A tryptophan in a loop, with an arginine and a methionine nearby, marks the binding site on this target, a polyketide cyclase/dehydrase/lipid transport protein. The site also takes in a helical patch rich in aromatic residues and a strand bearing a histidine. All structures and binding effects described here are computed rather than measured.

Target sequence: MTEQDFALRYDRWFLPFSVPLGLGPRRARIRLAAGALEVRMGWAFRARIPLDAIRTAAPAPGRVTGWGVHGFAGDWLVNGSARGLVRLEVDPAASARMMGIPVPLRRLRLSVTDPAAFVAAVRSVA

Starting design, a 68-residue minibinder: DVDFYSEAELRRKLRRLARSLERLARRQDDPEIRRGLRAAAALARFILRHGTEEDMRRMLHMFSFLFN

The binder engages the target through its second and third helices. Each trial makes substitutions in the parent sequence, the best design up to that point, and is compared with it.

Trial 1, E32→W/A40→I/L43→F, scores far below the parent sequence. No reliable complex is predicted. In the parent, binder E32 forms salt bridges with target R27, R40 and R46, while binder A40 and L43 lie by target L21. Lost charge pairing and added bulk along helix 2 are both plausible causes, and they cannot be separated.

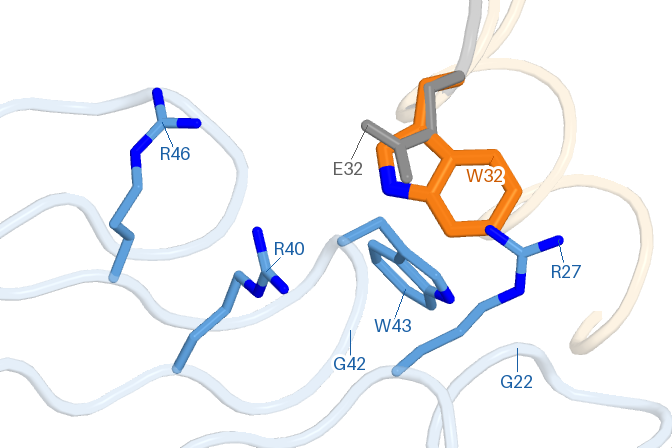
E32→W near target R27, R40, W43 and R46, with the old side chain in gray, the new one in orange and target residues in blue. Throughout, dashed lines are the polar contacts of just the one model drawn; only those that persist from model to model count as bonds in the text.

In trial 2, R58→Y underperforms in silico. The tyrosine rests against target W13 and F17, as the arginine does, so the contacts leave the decline unexplained. One possibility is that these rings favor the flat, positively charged end of arginine over another ring.

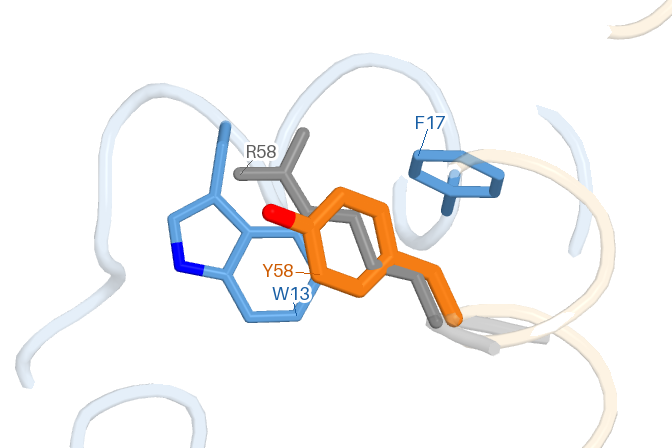
R58→Y beside target W13 and F17.

Trial 3 tests E32→V, which scores below the parent sequence. Valine cannot pair with the target's arginines and only grazes target W43, against which the glutamate packs. Binder L43 and M59 gain contact with target F17, apparently too little to offset the loss of an acid facing a basic patch.

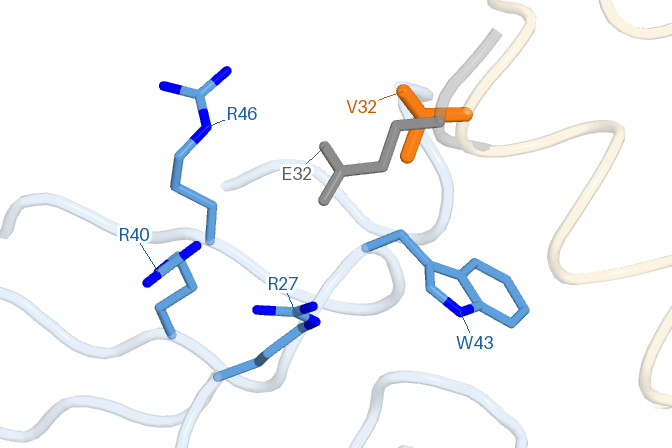
E32→V with target R27, R40, W43 and R46.

E32→K/R58→K, in trial 4, also underperforms. Binder K58 keeps the packing against target W13 and F17, but K32 loses the salt bridges and brings a positive charge toward the target's arginines. Given trial 3, position 32 is the likelier cause, although position 58 may contribute.

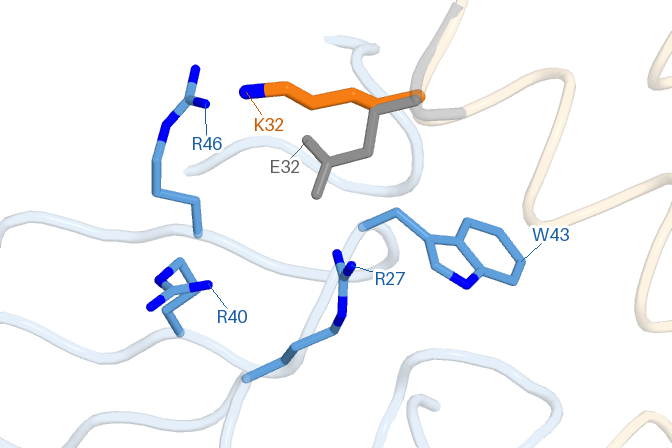
E32→K with target R27, R40, W43 and R46.

In trial 5, I33→V/G36→A scores below the parent sequence. The shorter valine on binder helix 2 still meets target W43 but no longer reaches target M99. The alanine packs against W43, which the glycine only brushes. Either the lost reach or a methyl group in a tight space could be responsible.

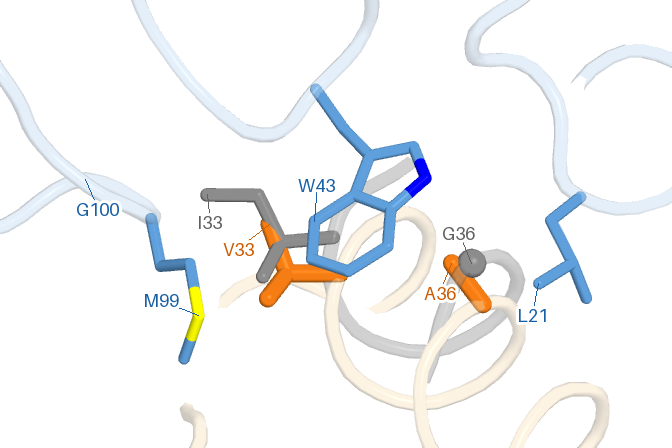
I33→V/G36→A near target L21, W43 and M99.

Trial 6, L37→K, scores level with the parent sequence, which is retained. Like the leucine, the lysine lies against target W43 and M99, presumably through the hydrocarbon part of its side chain. This helix 2 position thus appears to tolerate a polar tip.

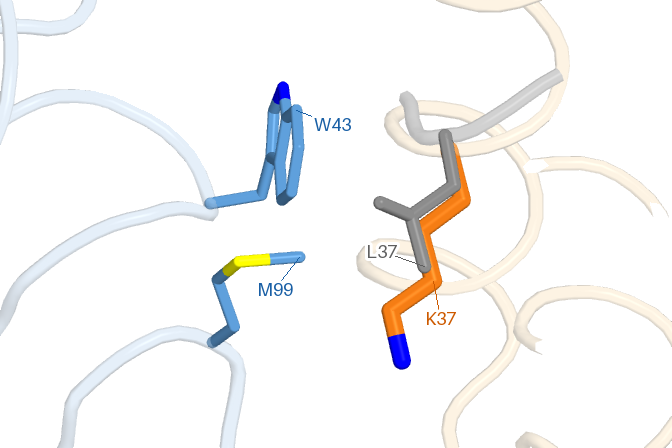
L37→K beside target W43 and M99.

With A40→K/F63→Y/L66→Q, trial 7 underperforms by a wide margin. The model finds no dependable binding arrangement. In the parent, binder F63 packs against target L21, binder A40 sits at the edge of that residue, and binder L66 makes no consistent target contact. All the replacements add polarity, which may suit this nonpolar region poorly or disturb the binder's own packing.

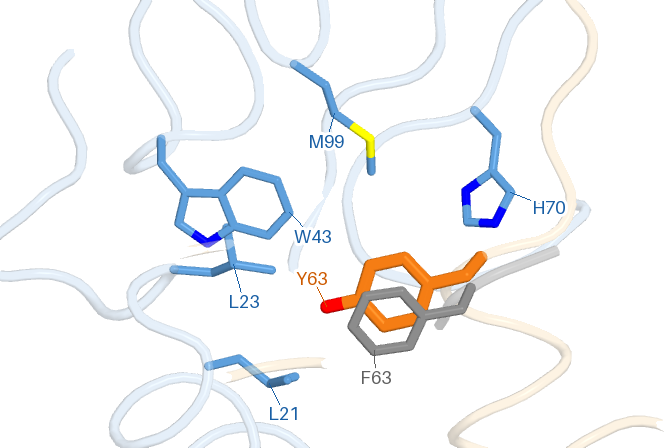
F63→Y near target L21, W43, H70 and M99.

Trial 8, M59→L/M62→I, scores far above the parent sequence and replaces it. On helix 3, binder L59 packs against target F17, which the methionine hardly reaches. Binder I62 keeps the contacts with target F14, F17 and L21 and adds a backbone hydrogen bond to target H70. Branched side chains are less flexible than methionine and may seat the helix more firmly, though neither substitution is tested alone.

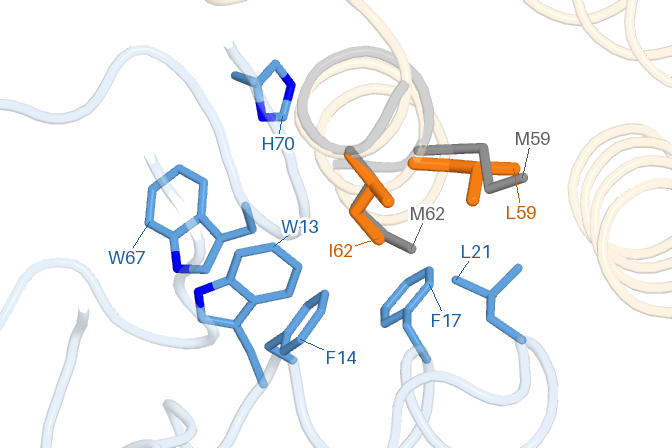
M59→L/M62→I with target F14, F17, L21 and H70.

In trial 9, E32→M/I33→L/D55→S falls far below the new parent sequence. Binder M32 gives up the salt bridges to target R40 and R46, while L33 preserves contact with target W43 and M99. On helix 3, S55 largely loses the aspartate's contact with target F17, and binder I47 also disengages from that ring. The result fits the earlier cost of replacing E32, with looser packing around F17 as a possible further cause.

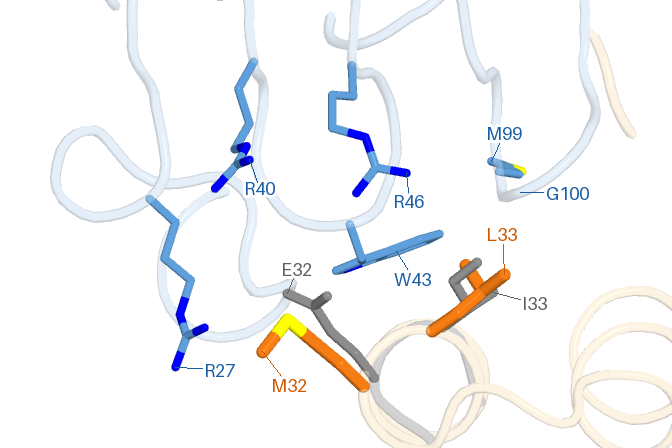
E32→M/I33→L near target R40, W43, R46 and M99.

L43→R/R58→K, in trial 10, heavily underperforms in silico. The contacts give no explanation, since binder R43 still meets target L21 and binder K58 still meets target W13 and F17. A charge against the target's leucine is probably costly, and lysine lacks arginine's flat surface for stacking on rings, but the share of each is unknown.

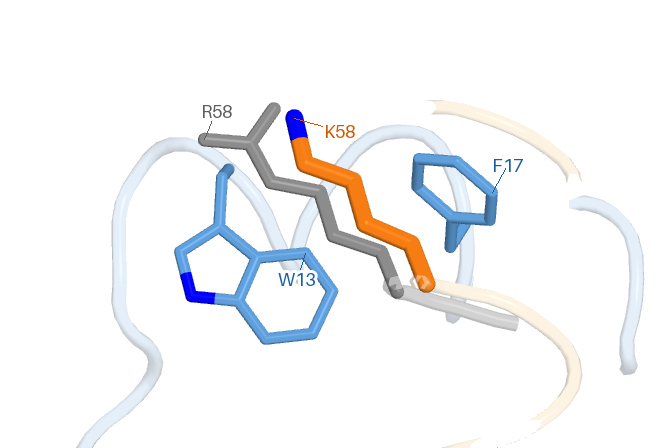
R58→K beside target W13 and F17.

Trial 11 combines L24→M/I62→M and scores far below the parent sequence. Binder M24, on helix 1, gains contact with target M99. Restoring methionine at binder position 62 keeps the packing against target F14, F17 and L21 but removes the backbone hydrogen bond to target H70. This mirrors trial 8 and suggests that isoleucine positions the backbone better, although M24 could also be at fault.

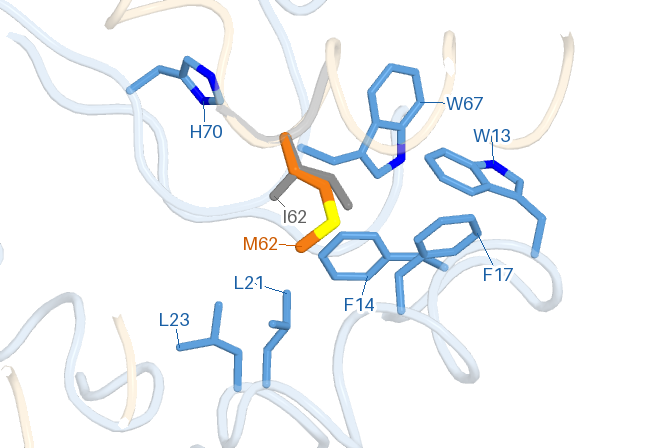
I62→M with target F14, F17, L21 and H70.

In trial 12, R58→H/L59→I underperforms. Binder H58 stays against target W13 and F17, whereas I59 makes only marginal contact with F17, and binder E32 loses its salt bridge to target R46. New contacts from binder I62 to target W13 and from binder S64 to the backbone of target T65 do not appear to compensate. Both a preference for arginine at 58 and leucine's better reach at 59 would fit.

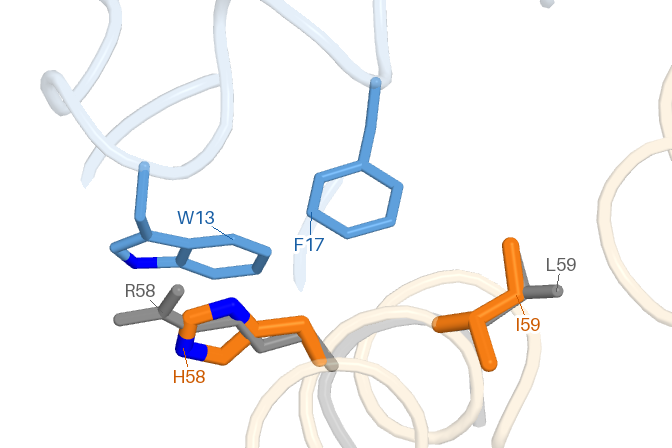
R58→H/L59→I beside target W13 and F17.

Trial 13, L21→F/L43→M/E54→R, outperforms the parent sequence, and all its substitutions are carried forward. Binder M43 extends across target F17, P20 and L21, where the leucine packs only against target L21. The gain comes despite loss of the salt bridge between binder E32 and target R46. Methionine's longer nonpolar reach is the most direct explanation, as binder positions 21 and 54 have no persistent target contact before or after, but indirect effects from them remain possible.

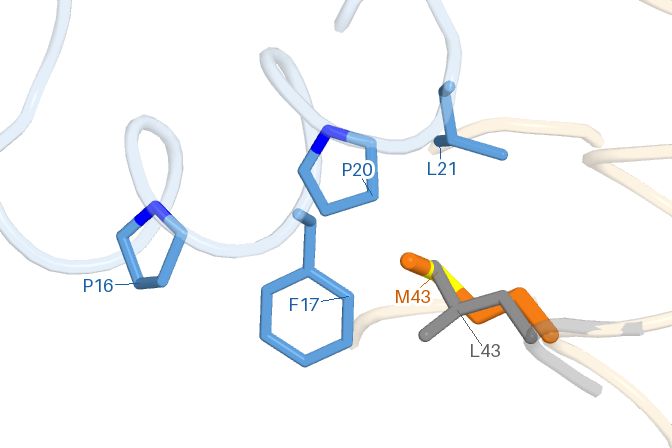
L43→M with target P16, F17, P20 and L21.

L37→Q, in trial 14, scores above the parent sequence and is adopted. The glutamine keeps contact with target W43 and lets go of target M99. Elsewhere, binder S64 regains a hydrogen bond to target H70, and binder E32 stops packing against W43. Since lysine brings no gain here in an earlier parent, polarity alone seems insufficient. The neutral amide may allow a small shift in pose that favors helix 3.

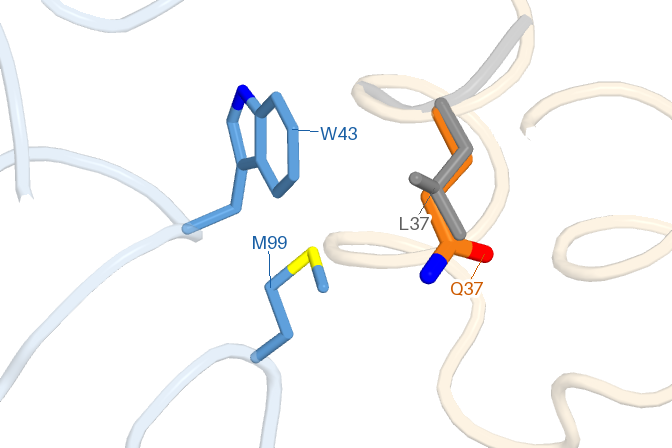
L37→Q beside target W43 and M99.

In trial 15, F65→W scores on a par with the parent sequence and is not kept. Binder F65, on helix 3, lies against target H70, G71 and W76. Tryptophan retains H70 but trades the others for packing against target M98 and a hydrogen bond to the backbone of target V69. The exchange appears even, suggesting room for either ring.

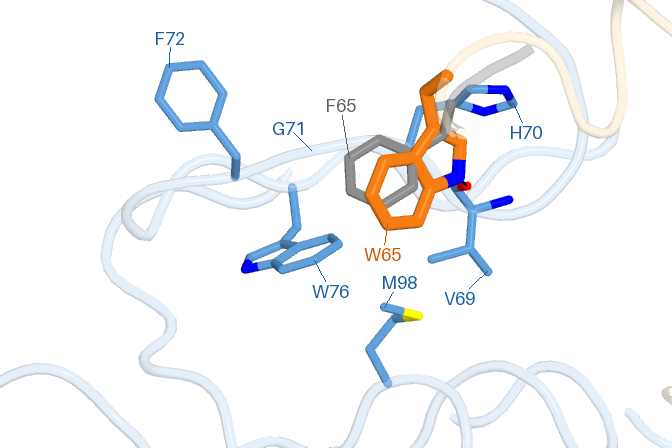
F65→W with target V69, H70, G71, W76 and M98.

Trial 16, I33→V, neither outperforms nor underperforms, and the parent sequence stands. The valine keeps contact with target M99 but loses target W43, against which binder E32 packs once more. This tolerance hints that G36→A causes the decline in trial 5, although the parent has changed since then.

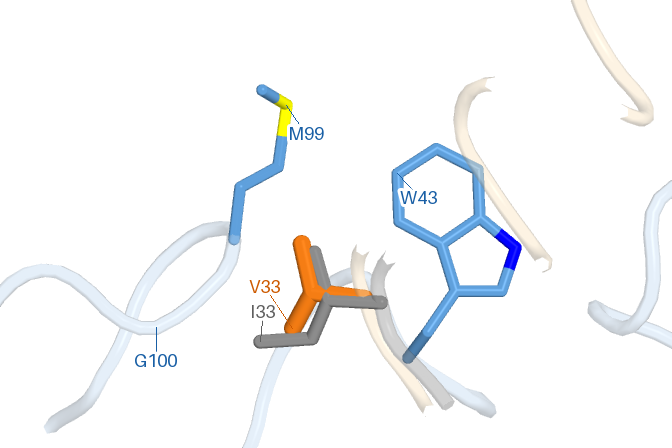
I33→V near target W43, M99 and G100.

The best design overall is that of trial 14. It carries L21→F/L37→Q/L43→M/E54→R/M59→L/M62→I and scores far above the starting design in silico, with a confidently predicted interface.

Final design: DVDFYSEAELRRKLRRLARSFERLARRQDDPEIRRGQRAAAAMARFILRHGTERDMRRLLHIFSFLFN

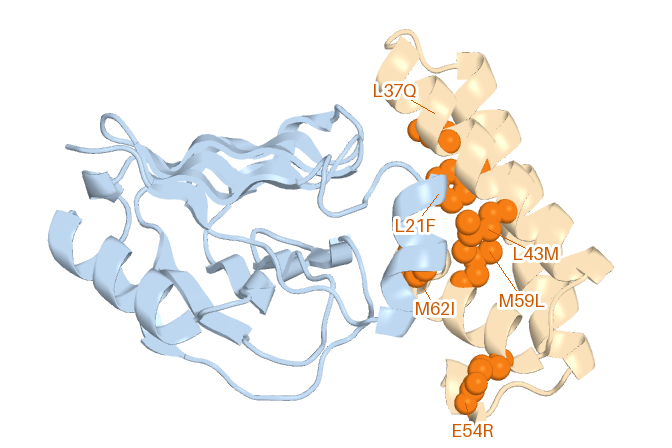
The final complex, with the target in pale blue, the binder in pale orange and side chains that differ from the start as orange spheres.

The predictions favor close nonpolar coverage of the target's helical patch, centered on F17 and L21. The preferred binder has methionine at 43, leucine at 59 and isoleucine at 62, supported by I47 and F63, although the first three each enter alongside other substitutions. Arginine is favored at binder position 58, against target W13 and F17, since every design replacing it scores lower. Binder position 32 calls for an acidic side chain, whose salt bridge to target R40 persists in the final model.

Around target W43, the predictions accept isoleucine or valine at binder position 33 and prefer glutamine at 37. Along the target's W67 loop and H70 strand, they favor hydrogen bonds from binder S64 and the backbone of H61 and I62, with phenylalanine or tryptophan at 65. The changes to avoid are removing the acid at 32, replacing the arginine at 58 and, on the less certain evidence of combined substitutions, adding bulky aromatic or polar groups where the binder faces target L21.